A nanobody against a winged helix-turn-helix protein

The surface this nanobody covers is a largely helical face of a winged helix-turn-helix DNA-binding domain containing protein, with exposed aromatic side chains and a few polar ones among them. All the structures here are computed, and every effect on binding is predicted by evaluating those modelled interfaces, not measured.

Target sequence: MVGPGLTPTDTANVLFQAWTRPFAIQSDFARLNAAVIAMAASDGLITTRLAAGLYGRRWLITPTGLRRLYVLWAEHGGQPETIEEPSDAE

Starting nanobody, numbered sequentially along the chain: QVQLQESGGGLVQAGGSLRLSCAASGRTFSIKLMGWFRQAPGKEREFVATILVESGTTYYTDSVKGRFTISRDNAKNTVYLQMNSLKPDDTAVYYCAAITSRTVGGANIQIKFYWGQGTQVTVSS

A model of the two together, with the target as the first chain:
């Protein structure tokens, strides 16, 4: 089941950010995306690990995360810019 | 908005080569990544190769490593896919893709993904 803040699009955005512009674990971006980050870290898609036994303060994409990002884009990549479906019908 | 136009597809015998091109137009200054995906009949669309605009770093799916090369002409907002040693399994519609990003709400990121119309590559045995 996919809940708010855990959509494939949200996941792809966090993975892309961790890949291209690693972000601080204590940042506004991290706070805004906390649920996705928790899931992604738990699934091994992002990490703070820099090397064996060495951990930093930024989220980085892992090789597994990068493979997942490409799958998510292939399956759920966006439509042309003029068409976006809102998903918050509460 | 970004428009993508692919060209260079066609019919080629196994072992042959093709070079695909993709030209981006429109609001291209925000493009962060360009690349190629492909879809064979009855299969899911899959990643082939991408290139990061800023760094020039490239990534390839395992089945094309050593045979395909992605490159970009920065001045022309155009990416190329040089496809060598083609196999019948490479037969697919090849789609150009581009990703843009912008900051929203002061701190969050909005990413948009654009597809081209696709170009057919057919590799005969």
């Amino acid at each position: 089941m996919v809940g708010p803040g855990l959509t494939p699009t949200d996941t792809a955005n966090v993975l892309f950010q961790a890949w291209t512009r690693p972000f601080a674990i204590q940042s506004d971006f991290a706070r805004l995306n906390a649920a996705v980050i928790a899931m992604a870290a738990s699934d091994g898609l992002i990490t703070t690990r820099l090397a064996a036994g060495l951990y930093g303060r930024r989220w980085l994409i892992t090789p597994t995360g990068l493979r997942r990002l490409y799958v998510l884009w292939a399956e759920h990549g966006g439509q042309p810019e003029t068409i976006e479906e809102p998903s918050d019908a509460e | 908005q970004v428009q993508l136009q692919e060209s260079g597809g066609g019919l080629v015998q196994a072992g042959g080569s093709l070079r695909l091109s993709c030209a981006a137009s429109g609001r291209t200054f925000s493009i962060k990544l360009m690349g190629w995906f492909r879809q064979a009949p009855g299969k899911e669309r899959e990643f082939v190769a991408t290139i990061l605009v800023e760094s020039g770093t490239t990534y390839y799916t395992d089945s094309v490593k050593g045979r395909f090369t992605i490159s970009r002409d920065n001045a022309k907002n155009t990416v190329y896919l040089q496809m060598n040693s083609l196999k019948p399994d490479d037969t697919a519609v090849y789609y150009c893709a581009a990703i843009t990003s912008r900051t929203v709400g002061g701190a969050n990121i909005q990413i948009k993904f654009y597809w081209g119309q696709g170009t057919q590559v057919t590799v005969s045995s």

At the outset, the binder's Leu33, Phe37, Phe47, Thr50, Leu52 and Tyr59 cover target Trp19, Tyr70 and Trp73. In CDR3, Ile99 and Phe113 also meet target Trp73, while residues 107 to 111 reach across to target Asn13, Phe16 and Phe29. All substitutions are in the binder, each round building on the current lead, the best design so far.

In round 1, assuming the binder acquires Leu33Tyr, Leu52Glu, Asn108Asp and Ile109Leu, the complex is predicted to be far less stable. No reliable pose emerges. Leu52 lay against target Trp19 and Asn108 against target Phe29 and Leu32, so placing acids on nonpolar surface may be costly, though no single substitution can be blamed. The starting design remains the lead.

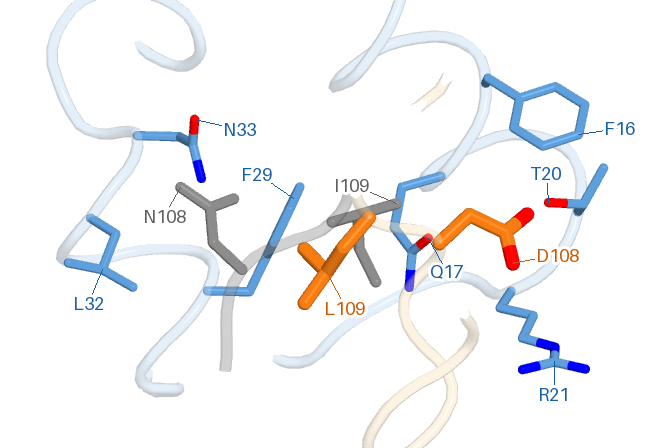
Asn108Asp and Ile109Leu laid onto the earlier pose near target Gln17, Phe29, Leu32 and Asn33, with old side chains gray, new ones orange and target residues blue. Throughout, dashed lines are the polar contacts of just the one model drawn; some don't hold up in repeat predictions, and the text doesn't count them.

Round 2 puts Lys112Arg and Tyr114His on the binder: predicted binding goes up. Neither CDR3 position had a steady contact, and now Arg112 grazes target Glu85 and His114 grazes target Trp73. The binder also shifts, bringing its Thr50 and Ala97 onto target Trp73 and its Ile109 backbone into a hydrogen bond with target Asn13. That reseating may matter more than either light touch. Both substitutions carry forward.

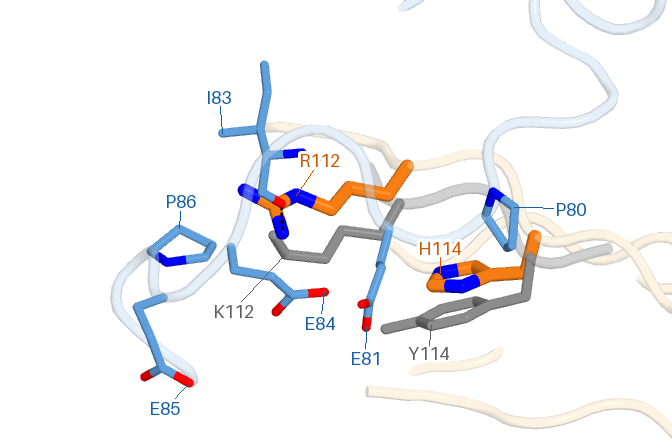
Lys112Arg and Tyr114His with target Glu81, Ile83 and Glu85.

In round 3, Tyr59Trp, Ile99Glu, Arg102Tyr and Ile111Val are expected to leave the binder holding the target far less tightly. The variant cannot be placed with confidence. Ile99 sat against target Phe16 and Trp73, an unlikely home for a carboxylate, and Ile111 against target Ala12 and Phe16, where valine may fall short. Their effects cannot be separated from those of the other changes.

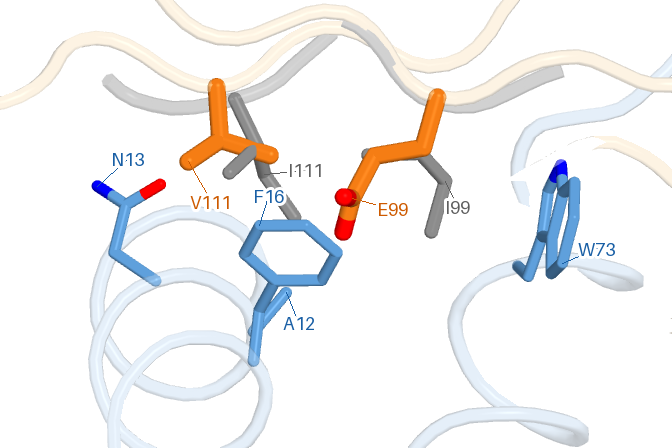
Ile111Val and Ile99Glu laid onto the earlier pose, with target Ala12, Asn13, Phe16 and Trp73.

The Phe113Tyr variant of round 4, set against the current lead, is a stronger predicted binder. The phenylalanine touched target Ala12, Leu72, Trp73 and His76, and the tyrosine keeps only Trp73 and His76. Elsewhere, binder Thr57 gains target Trp19, binder Ser101 gains target Phe16, and binder Tyr59 trades target Trp19 for Tyr70. The hydrogen bonds from binder Tyr59 and Ile109 are lost, so the contacts do not clearly explain the hydroxyl's benefit. Tyr113 is kept.

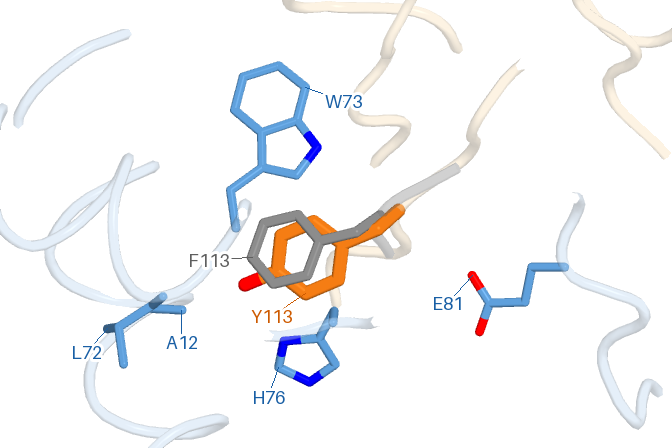
Phe113Tyr with target Ala12, Leu72, Trp73 and His76.

If the binder acquires Thr57Asn and Asn108Leu, as in round 5, the modelled complex becomes far less stable. Position 57 in CDR2 loses target Trp19. Leucine cannot make the hydrogen bond that Asn108 made to target Asn33, and in a shifted pose it lies against target Asn13, Gln17 and Phe29. That bond may help hold CDR3 in register.

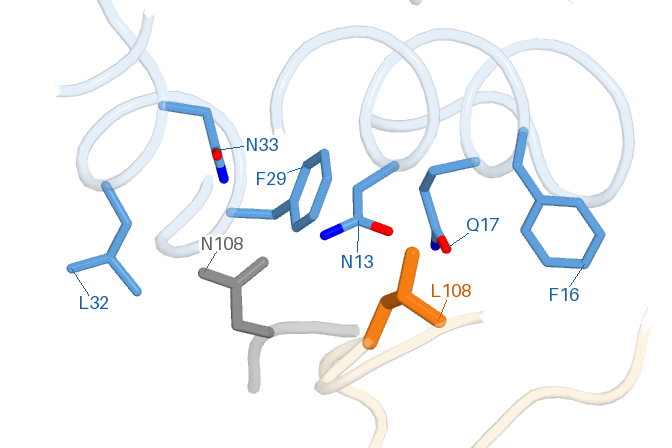
Asn108Leu with target Asn13, Gln17, Phe29, Leu32 and Asn33.

Round 6 puts Gln110Glu and Arg112Ser on the binder: computed binding is sharply down. Gln110 brushed target Asn13, and Arg112 rested on target Ile83 in the current lead, but neither replacement finds a steady partner. The binder moves, and its Thr57, Ser101 and Ala107 come off target Trp19, Phe16 and Asp28, respectively.

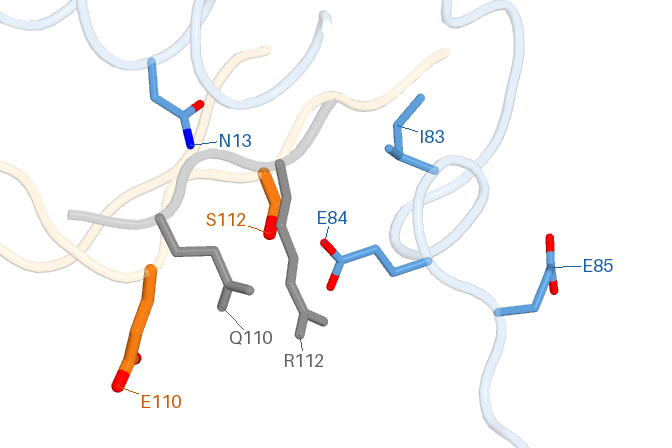
Arg112Ser and Gln110Glu with target Asn13, Ile83, Glu84 and Glu85.

In round 7, Gln110Glu alone is predicted to leave the nanobody binding much less tightly. The light touch on target Asn13 disappears and the pose shifts, with binder Tyr59 returning to target Trp19 while binder Thr57 and Ser101 lose their contacts. The added charge may favor a different seating, but so slight an original contact hardly explains so large a drop.

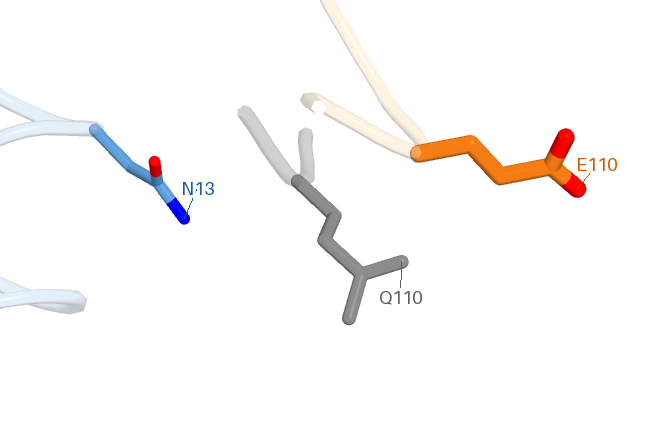
Gln110Glu with target Asn13.

The Lys32Arg variant of round 8 is modelled as about equivalent to the current lead. Either CDR1 side chain lies on target Phe16. Arginine also contacts target Arg21, but this brings like charges together, perhaps cancelling any gain. Lys32 stays.

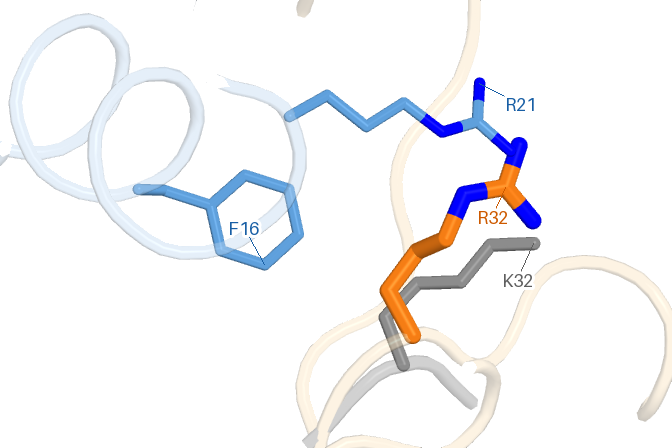
Lys32Arg with target Phe16 and Arg21.

In round 9, assuming the binder takes Arg27Ile, Ala98Gly, Ala107Thr and Ile111Leu, the complex is expected to be about as stable as before. Positions 27 and 98 made only marginal contact, and Thr107 meets target Asp28 as alanine did. Leu111 keeps target Phe16 and lies against Asn13, though without isoleucine's backbone hydrogen bond there. A similar aliphatic side chain seems tolerated, but nothing is carried forward.

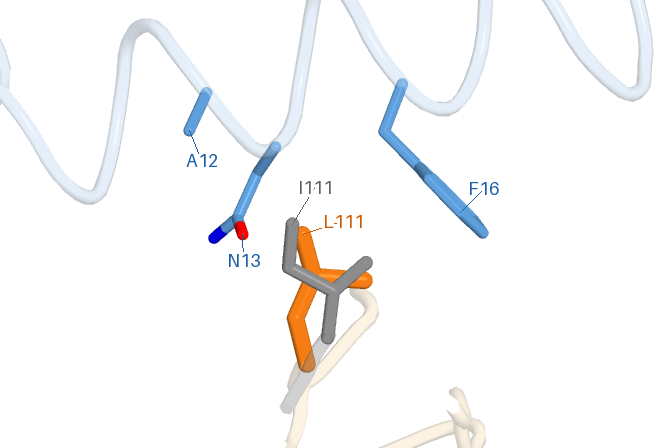
Ile111Leu with target Ala12, Asn13 and Phe16.

Round 10 tries Arg112Ser alone: predicted binding falls steeply. The contact with target Ile83 goes, and the pose shifts with the same losses elsewhere as in round 6. Target Ile83 sits among Glu81, Glu84 and Glu85, so arginine plausibly offers both the reach and the positive charge that serine lacks.

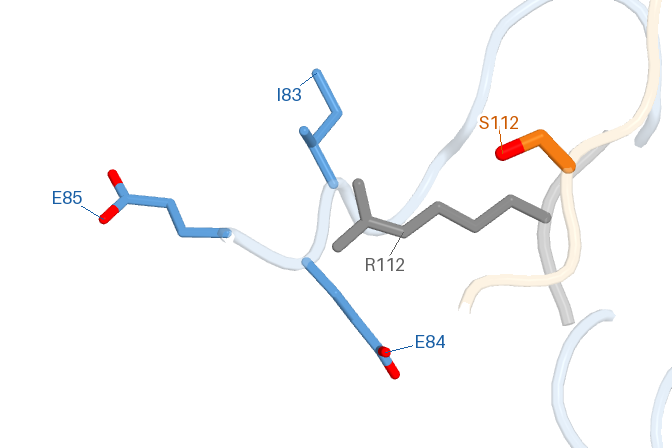
Arg112Ser with target Ile83, Glu84 and Glu85.

In round 11, Gly35Glu and Tyr113Leu are expected to loosen binding greatly. There is no dependable pose to inspect. Gly35 lay just within reach of target Trp73, so glutamate may crowd that ring with a charge, while Leu113 gives up the aromatic surface that met target Trp73 and His76. Either could be responsible.

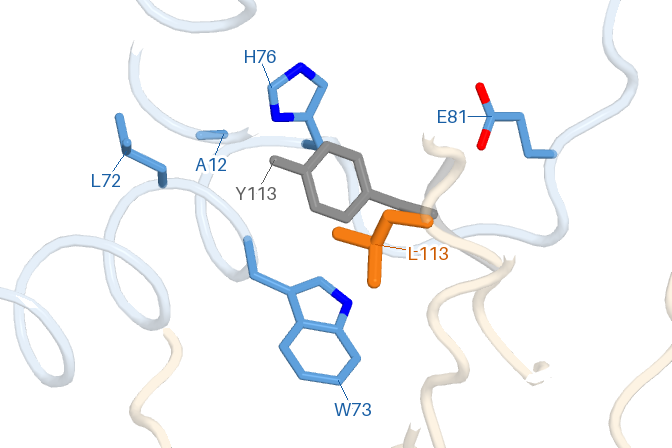
Tyr113Leu laid onto the earlier pose, with target Leu72, Trp73 and His76.

The round 12 variant, Leu52His with Tyr59Phe, is a far weaker predicted binder than the current lead. Leu52 covered target Trp19, whereas His52 meets Thr20, and binder Thr57 leaves that tryptophan too. Phe59 keeps the tyrosine's contacts with target Leu66 and Tyr70. Uncovering target Trp19 looks the likelier cause, although the missing hydroxyl is not tested separately.

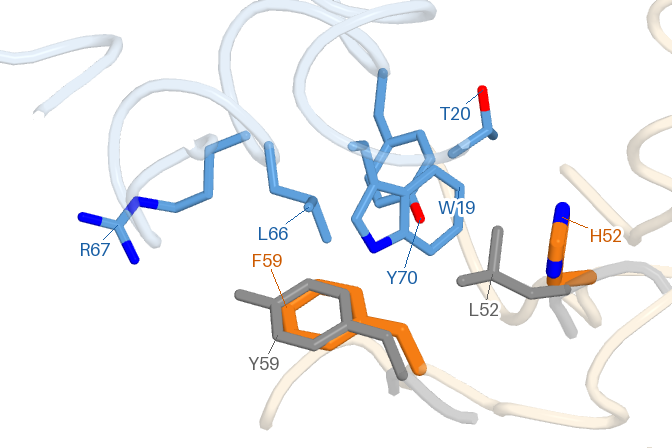
Tyr59Phe and Leu52His with target Trp19, Thr20, Leu66 and Tyr70.

Given Ile109Pro in round 13, the complex is computed to be about as stable as before. Isoleucine touched target Asn13, Phe16, Gln17 and Phe29, and proline keeps Gln17 and Phe29 while making a backbone hydrogen bond to Asn13. Binder Arg45 gains target Gly77, but the losses include a salt bridge from binder Glu54 to target Arg21. The trades appear to balance, and Ile109 stays.

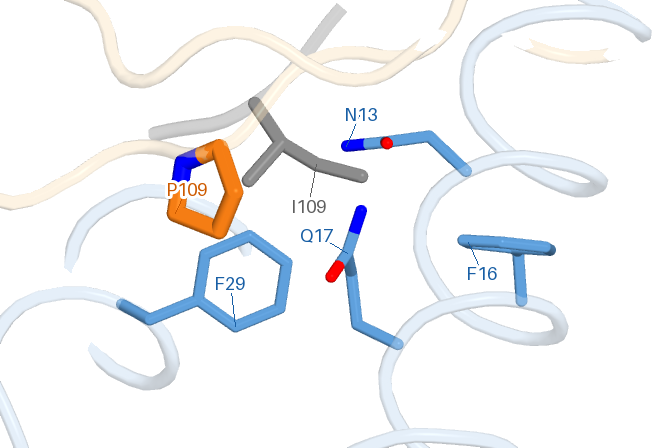
Ile109Pro with target Asn13, Phe16, Gln17 and Phe29.

Round 14 puts Arg27Asp, Leu33Asp, Asn108Tyr and Ile109Val on the binder: predicted binding is far down. In an altered pose, Asp33 abandons target Trp19 and Trp73 and only skims Tyr70, while Tyr108 and Val109 lose their hold around target Phe29. A carboxylate probably suits those tryptophans poorly, but the CDR3 changes could matter as much.

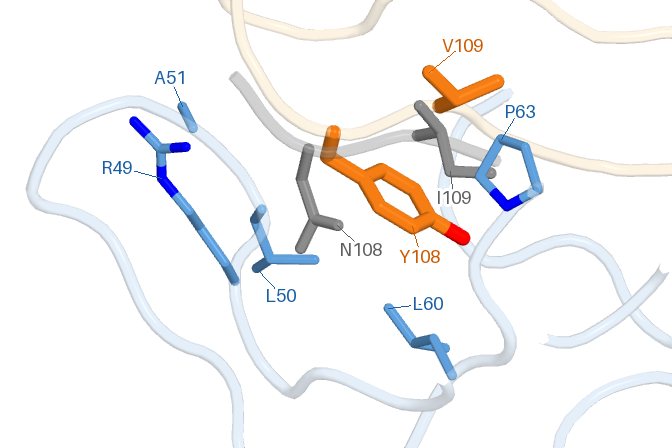
Asn108Tyr and Ile109Val, with the old binder laid onto the new pose, near target Arg49, Leu50 and Leu60.

In round 15, Leu33Val, Ala107Gly, Gln110Glu and His114Tyr are predicted to leave the nanobody binding more tightly. Val33 keeps target Trp19 and Trp73 with less bulk. Gly107 gives up target Asp28 and brushes Phe29 and Leu32, and the restored Tyr114 loses histidine's faint contact with target Glu81 and Ile83. Binder Tyr59 leaves target Tyr70 to lie on and hydrogen-bond with Trp19, which binder Thr57 releases.

Glu110, so costly alone, now retains the touch on target Asn13, so its effect apparently depends on the surrounding sequence. No one substitution can take the credit, and all four enter the current lead.

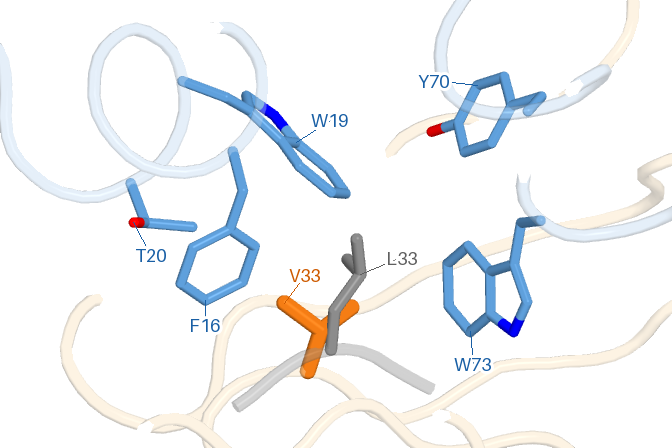
Leu33Val with target Phe16, Trp19, Tyr70 and Trp73.

The round 16 variant, with Thr50Tyr, Ile99Val, Ile109Thr and Ile111Ser, is modelled as a much weaker binder. Its placement is uncertain. Thr50 hydrogen-bonded to target Tyr70 and touched Trp73, where tyrosine may be too large. All three isoleucines lay on target Phe16, and smaller or more polar replacements presumably cover it poorly.

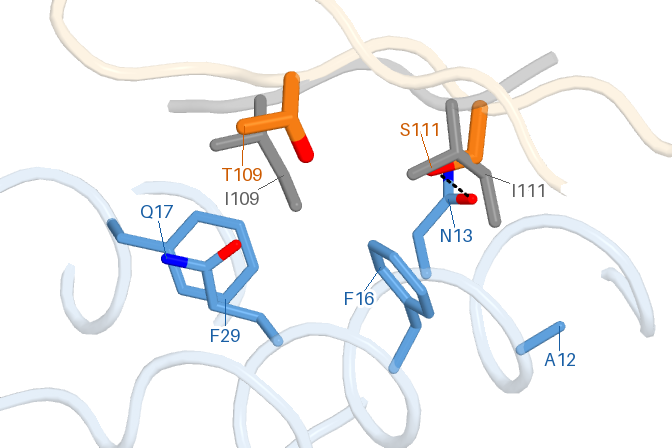
Ile109Thr and Ile111Ser with target Ala12, Asn13, Phe16 and Phe29.

In round 17, assuming the binder acquires Lys32Arg and Thr103Ser, the predicted stability of the complex is about unchanged. Arg32 keeps lysine's contact with target Phe16 but again sits near the like charge of target Arg21. Position 103 has no steady contact either way, and neither substitution is kept.

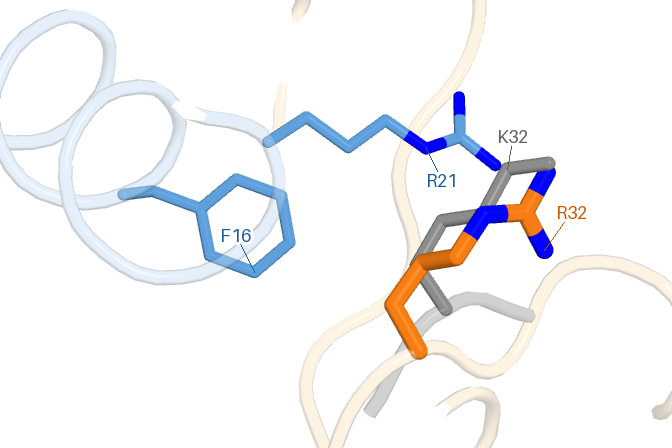
Lys32Arg with target Phe16 and Arg21.

Round 18 puts Leu52Met, Arg102Asn, Glu110Tyr and Ile111Thr on the binder: computed binding drops far below the current lead. Met52 keeps target Trp19 and adds Thr20, while Asn102 and Tyr110 make only glancing contacts. Thr111 still meets target Phe16 and hydrogen-bonds to Asn13, but loses Ala12, and the pose shifts. Reduced nonpolar cover at position 111 is a plausible cause, though not an isolated one.

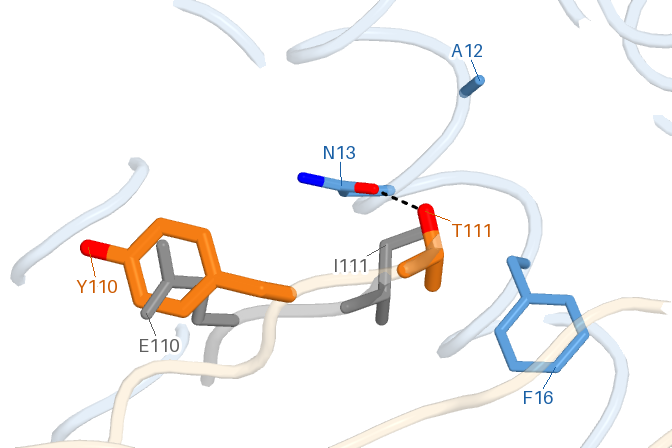
Ile111Thr and Glu110Tyr with target Ala12, Asn13 and Phe16.

The best design is therefore that of round 15, predicted to bind far better than the start. It differs from the start by Leu33Val, Ala107Gly, Gln110Glu, Lys112Arg and Phe113Tyr, and its interface is modelled with confidence.

Final sequence: QVQLQESGGGLVQAGGSLRLSCAASGRTFSIKVMGWFRQAPGKEREFVATILVESGTTYYTDSVKGRFTISRDNAKNTVYLQMNSLKPDDTAVYYCAAITSRTVGGGNIEIRYYWGQGTQVTVSS

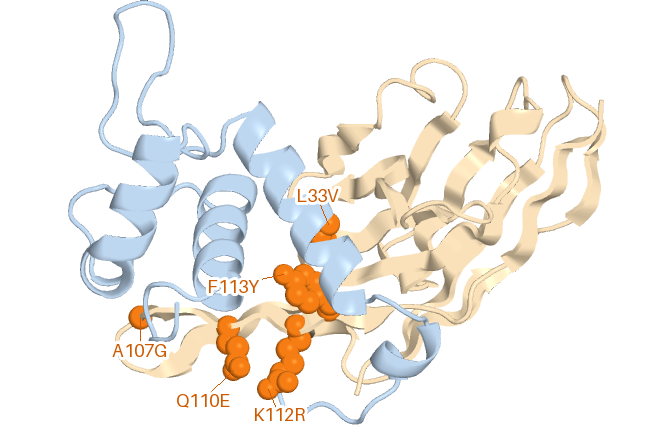
The whole final complex, with the target pale blue, the binder pale orange and side chains that differ from the start as orange spheres.

Above all, the predictions favor uncharged, mostly nonpolar cover for the target's aromatic rings. Target Trp19 takes the binder's Val33, Leu52 and hydrogen-bonding Tyr59. Target Tyr70 and Trp73 take a small hydroxyl-bearing Thr50 and the framework aromatics Phe37, Phe47 and Trp115, with tyrosine preferred to phenylalanine at binder position 113. Target Phe16 takes aliphatic side chains at binder positions 99, 109 and 111, with some room for proline at 109 or leucine at 111.

Around that core, the predictions favor binder Asn108 for its hydrogen bond to target Asn33, and arginine over serine at 112, although Arg112 is not among the final design's firm contacts. They disfavor designs that put acids against the aromatic patch or make the CDR3 isoleucines polar, though that evidence comes from combined substitutions. Glutamate at binder position 110 is disfavored as a lone change and is best used only with the substitutions that accompany it here.